Biochemist: The target is a tautomerase enzyme, possibly one domain of it: MPLVQVSLRRGKPAAYHQAIFDGVYRAMRETFNAPEDDRFMTLTEHDASTFSVSPTYFGIARSDDVVIIQITANNTRNREQKQALYRRIVELLGEEPGIRPEDVFINLVEVLPENWSFGNGLAQYAQ

The starting nanobody, numbered sequentially like the target, is: EVQLVESGGGLVQAGESLRLSCAASGSISSMQRIGWYRQPPGKQREGVAAIWSSGFISYAESVKGRFAISKANAKNTVYLQMNSLRPEDTAVYYCKVRQRGESYWGQGTQVTVSS

The predicted pose of the binder on its target:
């Protein structure tokens, strides 16, 4: 069960945002074996004053179109699956909406299954 | 507007090689991303290889180590070298160019790999 939070600069149309959601969803389906209806995603647009990203860190030339994608998921995947996820996100977002590889920033946050409450105040995975 | 013409497809035996070409013409400017795609019989079109203006290259897992994408900037042409072909590589192969936020497709070239 991944939770996805996307941050980018304001100025892209809704179709651009939907392409990001669809690409990340497909990547997780293919590489993390996420269930078909397991889609929980939000996107936040920022003005320049609320978005500060290094244009050069690790020698990667980033533009103002950099997209930050934070994925929270259970700690049940191995290194190879994670690496496949990062590559697949870049491939799909390069396809649509056409984001450069240098502008795709991914952070994966692993949690225990007991750290989820999907509603009703219950920990559904710790039953 | 950009026009793309693929060539180099054909019928080959498993284990053989083909080289596809995609020639771009028309209003060429800064081509951001150039990709090869394929549509196998009865299946959806899938990505095969892509090259970005930065020189970054990606491949589908099923073709890594067998296929190589390259470009000749002076000719506005992109190549796909396909080695060690397998029957599952049988498909219509398309090139796609993304330029200034817009995408352009070629007409496709058939590749058939017999066992």
């Amino acid at each position: 069960m991944p939770l996805v939070q996307v941050s980018l600069r304001r100025g892209k149309p809704a179709a651009y945002h939907q392409a990001i959601f669809d690409g990340v969803y497909r990547a997780m389906r293919e590489t993390f074996n996420a269930p078909e209806d397991d889609r929980f995603m939000t996107l936040t647009e920022h003005d320049a004053s609320t978005f500060s990203v290094s244009p050069t860190y690790f020698g990667i030339a980033r533009s103002d179109d950099v997209v930050i994608i934070q994925i929270t998921a259970n700690n049940t995947r191995n290194r190879e699956q994670k690496q496949a996820l990062y590559r697949r996100i870049v491939e799909l977002l390069g396809e649509e909406p056409g984001i450069r590889p240098e502008d795709v920033f991914i952070n994966l946050v692993e949690v225990l299954p007991e750290n989820w409450s999907f509603g009703n105040g219950l920990a559904q995975y710790a039953q | 507007e950009v026009q793309l013409v693929e060539s180099g497809g054909g019928l080959v035996q498993a284990g053989e090689s083909l080289r596809l070409s995609c020639a771009a013409s028309g209003s060429i400017s800064s081509m951001q991303r150039i990709g090869w795609y394929r549509q196998p019989p009865g299946k959806q079109r899938e990505g095969v290889a892509a090259i970005w203006s930065s020189g970054f290259i990606s491949y589908a897992e099923s073709v890594k180590g067998r296929f190589a994408i390259s470009k000749a900037n002076a000719k506005n042409t992109v190549y796909l070298q396909m080695n060690s072909l397998r029957p599952e590589d049988t498909a219509v192969y398309y090139c796609k160019v993304r330029q200034r936020g817009e995408s352009y497709w070629g007409q496709g070239t058939q590749v058939t790999v017999s066992s």

Structural biologist: All the structures and binding effects here are computed predictions, not laboratory measurements.

Biochemist: What do F56R and S58T do in the binder's CDR2?

Structural biologist: The variant is predicted to bind much more weakly. Phe56 originally packs against target Pro101, while Ser58 grazes target Glu91. Trading an aromatic ring for a flexible, charged chain may spoil that packing, but no reliable pose emerges to show it.

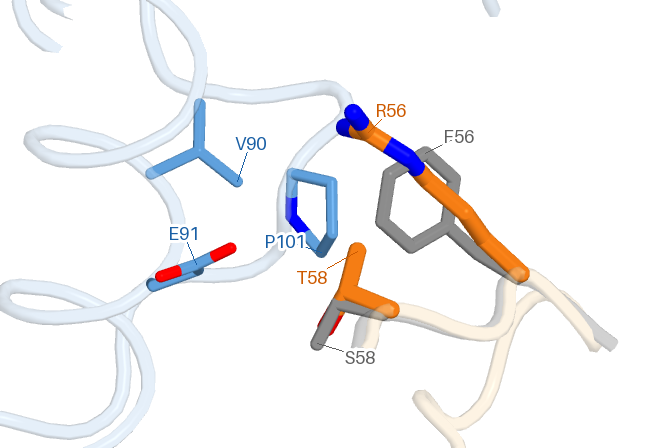
F56R and S58T overlaid on the template pose near target Val90, Glu91 and Pro101, with old side chains gray, new ones orange and target residues blue. Only one of the repeated predictions is pictured each time, with dashes for its possible hydrogen bonds; the discussion ignores those that don't recur across predictions.

Biochemist: And Y59S in CDR2 with R98F in CDR3?

Structural biologist: Predicted affinity falls sharply. In the template, our best design so far, Tyr59 only brushes target Glu91, but Arg98 forms a salt bridge with target Glu96, hydrogen-bonds to the Glu95 backbone and rests against Gly98. The new pose is uncertain, though phenylalanine can supply neither polar interaction.

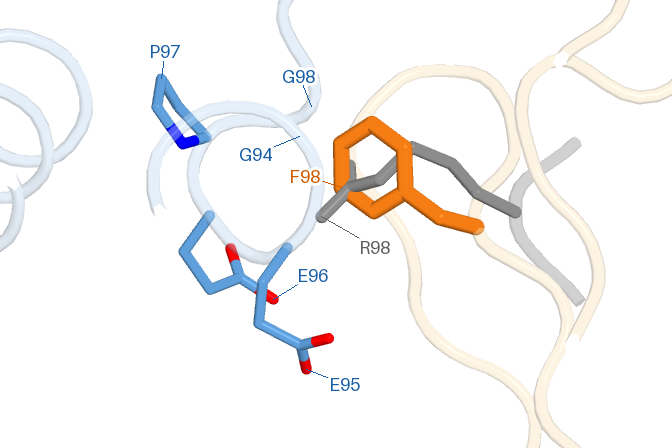
R98F overlaid on the template pose beside target residues Gly94 to Gly98.

Biochemist: What about F56T with Y59F?

Structural biologist: It ranks worse, with no dependable pose. Threonine offers target Pro101 less surface than phenylalanine does, and position 59 loses its hydroxyl near target Glu91. Either could matter.

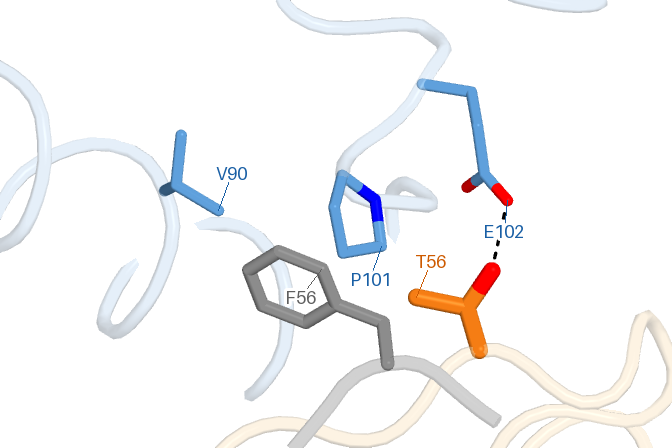
F56T with target Val90, Pro101 and Glu102.

Biochemist: How does I57T in CDR2 fare with S103D in CDR3?

Structural biologist: The pair is predicted to improve binding and is carried into the template. Neither original residue has a steady target contact. Thr57 gains a backbone hydrogen bond with target Arg87, while Asp103 sits near the like charge of target Glu96. Binder Glu61 loses its salt bridge to Arg87, and binder Arg98 its packing on target Gly98. The new bond may help, but these mixed changes don't fully explain the gain.

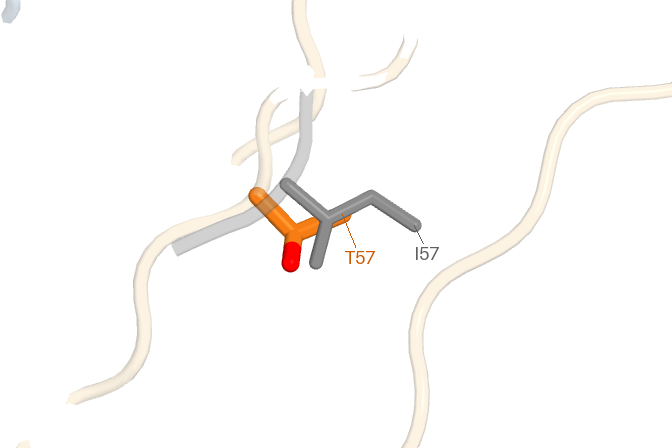
I57T, with no target residue close enough to be drawn.

Biochemist: What follows from F56L and R98L?

Structural biologist: We expect a far weaker binder. In the updated template, Phe56 lies against target Val90 and Pro101, while Arg98 pairs with target Glu96 and hydrogen-bonds to the Pro97 backbone. The variant cannot be placed reliably, but leucine lacks both the flat ring and the charge behind those contacts.

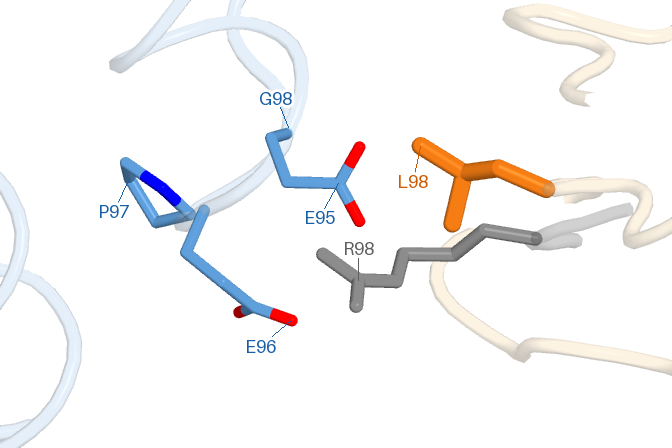
R98L overlaid on the template pose beside target Glu95, Glu96, Pro97 and Gly98.

Biochemist: Suppose we take W52Y in CDR2 with R98K?

Structural biologist: That ranks far worse, and its pose is unresolved. Trp52 spans target Gly94, Ile99, Arg100 and Pro101, which a smaller ring may cover poorly. Lysine keeps the charge at binder position 98, but may not reach target Glu96 and the Pro97 backbone together as arginine's branched tip can.

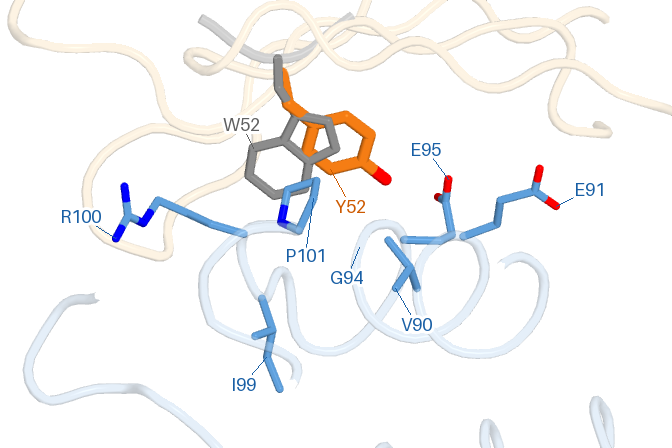
W52Y overlaid on the template pose, with target residues including Gly94, Ile99, Arg100 and Pro101.

Biochemist: And F56W with R100G in CDR3?

Structural biologist: This variant is predicted to bind more tightly and becomes the template. Trp56 keeps phenylalanine's contacts with target Val90 and Pro101 and adds Arg87 and Glu91, on the target helix. Binder position 100 has no steady contact before or after. The broader ring is a plausible cause, although glycine could contribute by changing the loop's flexibility.

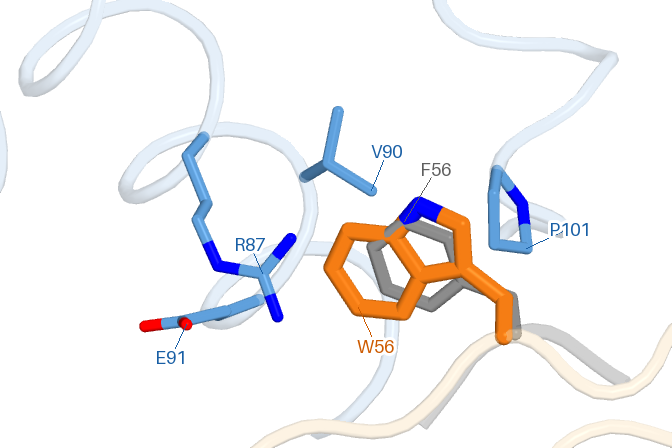
F56W with target Arg87, Val90, Glu91 and Pro101.

Biochemist: What happens with S54G and S58K, both in CDR2?

Structural biologist: Predicted affinity drops steeply. Ser54 only skims target Glu102, and Ser58 now packs against target Glu91. Lysine might seem a natural partner for glutamate, but it could crowd this spot, while glycine could loosen the loop. Without a trustworthy pose, both are guesses.

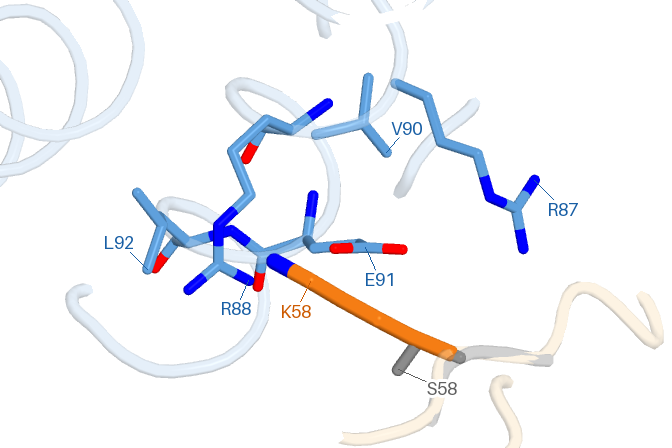
S58K overlaid on the template pose near target Arg87, Val90 and Glu91.

Biochemist: And S54G with R33N in CDR1?

Structural biologist: Together they are predicted to impair binding severely. Arg33 packs on target Gly94, hydrogen-bonds to its backbone and forms a salt bridge with Glu95. Short, neutral asparagine is unlikely to do all that. However, no clear pose emerges, and S54G may share the responsibility.

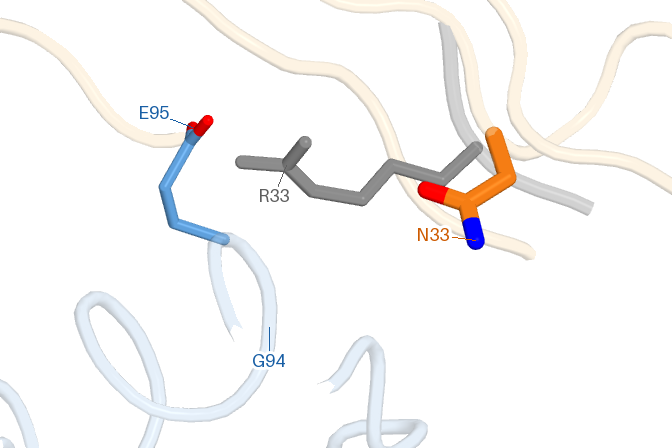
R33N overlaid on the template pose beside target Gly94 and Glu95.

Biochemist: How about Q32D in CDR1 with W52I?

Structural biologist: The design ranks much worse. In the template, Gln32 leans on target Arg100, and Trp52 covers Gly94 and the loop from Ile99 to Pro101. The binder now adopts a different pose, where neither new residue makes steady contact. Aspartate's possible attraction to target Arg100 apparently isn't enough to hold it in place.

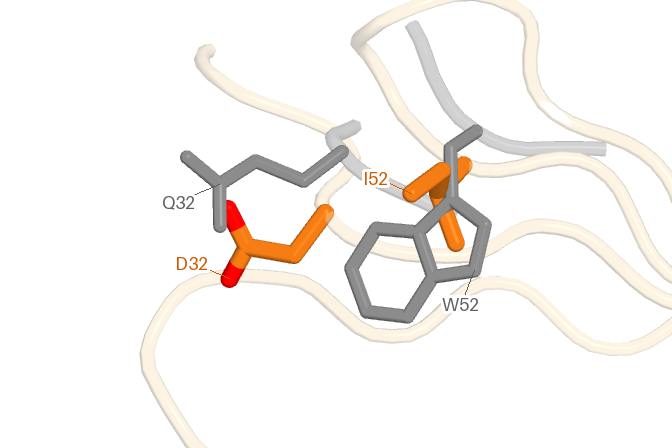
W52I and Q32D, with the old binder laid onto the new pose and no target residue close enough to be drawn.

Biochemist: What do T57D and S58A give?

Structural biologist: A much weaker binder is expected, with no settled pose. Thr57 makes the backbone hydrogen bond with target Arg87, and Ser58 touches target Glu91. Aspartate could alter the local backbone or repel Glu91, while alanine removes a hydroxyl beside it.

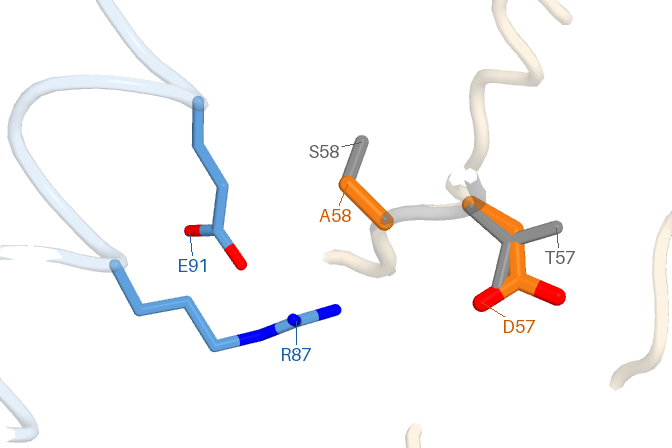
S58A and T57D overlaid on the template pose near target Arg87 and Glu91.

Biochemist: And W52Y paired with S58A?

Structural biologist: It is predicted to bind far more weakly. Both substitutions trim side chains that touch the target, at its loop and at Glu91 respectively, and the pose is again unreliable. Each has appeared with another partner and ranked poorly, but neither appears alone.

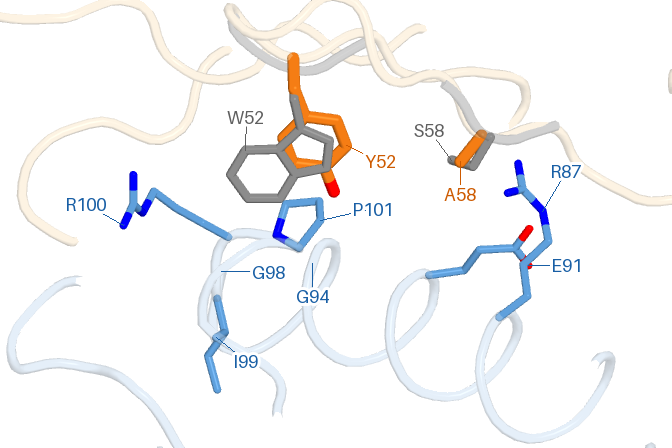
W52Y and S58A overlaid on the template pose, with target residues including Glu91, Gly94, Ile99 and Pro101.

Biochemist: What is the effect of W56E and R98S?

Structural biologist: Predicted affinity falls a long way, and the binder has no convincing placement. Glutamate replaces the ring lying over target Val90 and Pro101 and could bring negative charge near Glu91. Serine cannot reproduce arginine's salt bridge with target Glu96.

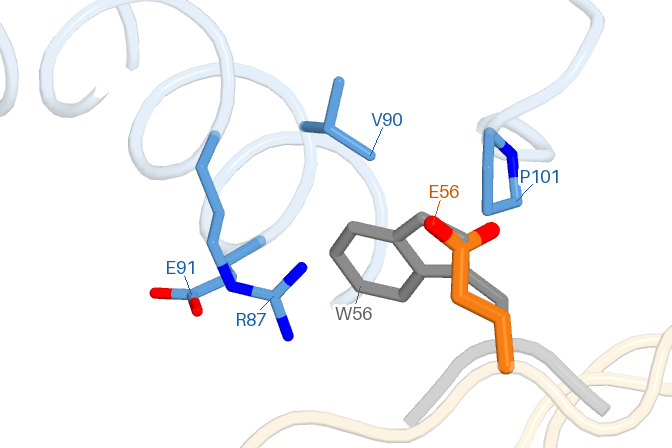
W56E overlaid on the template pose near target Arg87, Val90, Glu91 and Pro101.

Biochemist: What about K96E and R98I, both in CDR3?

Structural biologist: They are predicted to impair binding greatly. Binder Lys96 and Arg98 form salt bridges with target Glu95 and Glu96, respectively. The resulting pose is uncertain, but reversing one charge and removing the other probably turns attraction to this acidic patch into repulsion.

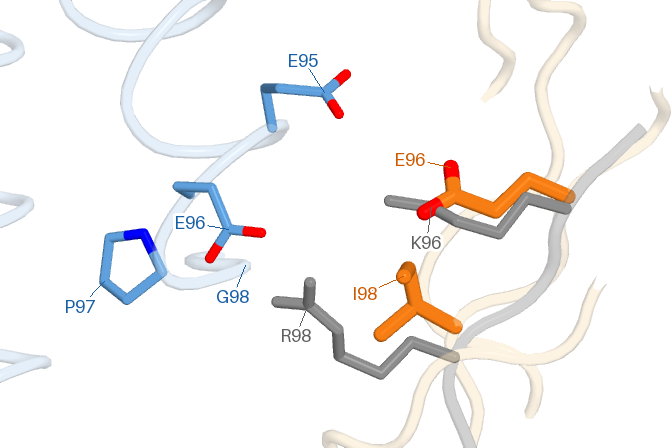
R98I and K96E overlaid on the template pose beside target Glu95, Glu96, Pro97 and Gly98.

Biochemist: And S54Q with W56T?

Structural biologist: That combination ranks far worse, without a firm pose. Glutamine adds bulk where serine just reaches target Glu102, and threonine is probably too small to stretch from target Arg87 to Pro101 as tryptophan does.

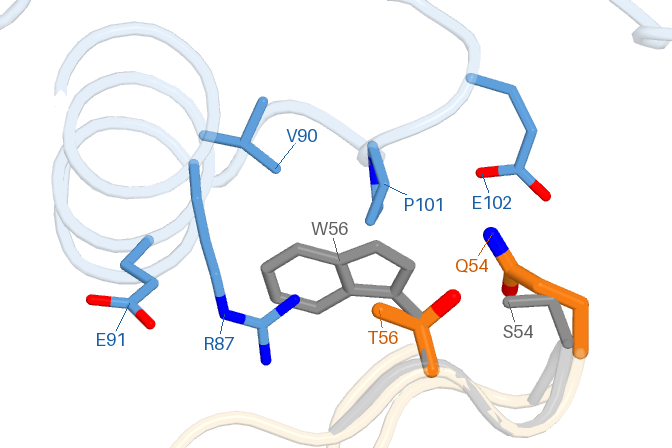
W56T and S54Q overlaid on the template pose near target Arg87, Val90, Glu91, Pro101 and Glu102.

Biochemist: How do S54R and R98Q fare?

Structural biologist: The variant is expected to be a much weaker binder. Arg54 could in principle pair with target Glu102, but no dependable pose supports that. Gln98 can still donate hydrogen bonds, yet lacks the charge that engages target Glu96.

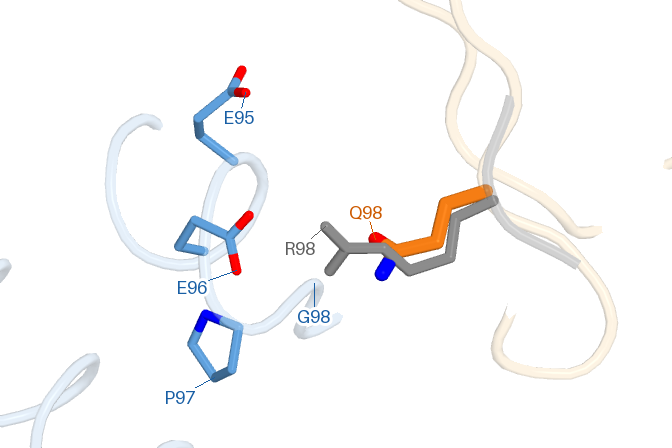
R98Q overlaid on the template pose beside target Glu95, Glu96, Pro97 and Gly98.

Biochemist: Which design comes out best overall?

Structural biologist: The one carrying F56W, I57T, R100G and S103D. It ranks far better than the start, though its predicted interface is only moderately confident. Its sequence is: EVQLVESGGGLVQAGESLRLSCAASGSISSMQRIGWYRQPPGKQREGVAAIWSSGWTSYAESVKGRFAISKANAKNTVYLQMNSLRPEDTAVYYCKVRQGGEDYWGQGTQVTVSS

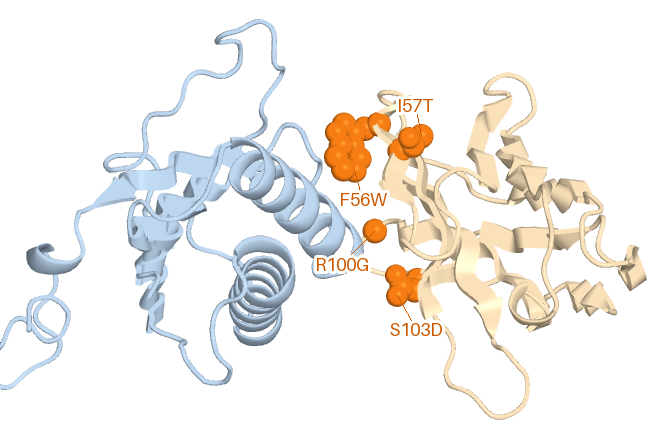
The whole final complex, with the target pale blue, the binder pale orange and side chains that differ from the start as orange spheres.

Biochemist: So what does this target want from a binder?

Structural biologist: The predictions favor broad aromatic surfaces alongside positive charge. Binder Trp52 covers target Gly94 and Ile99 to Pro101, while Trp56 links the target helix to Pro101. Binder Arg33 and Lys96 pair with target Glu95, which also hydrogen-bonds to framework Tyr37, and binder Arg98 engages target Glu96. Binder Gln32 rests on target Arg100, and compact, polar Thr57 and Ser58 meet target Arg87 and Glu91.

The predictions argue against shrinking either tryptophan, removing or reversing those positive charges, swapping binder Arg98 even for lysine, or replacing Ser54 or Ser58. Because every step pairs two substitutions, these preferences for individual positions remain inferences.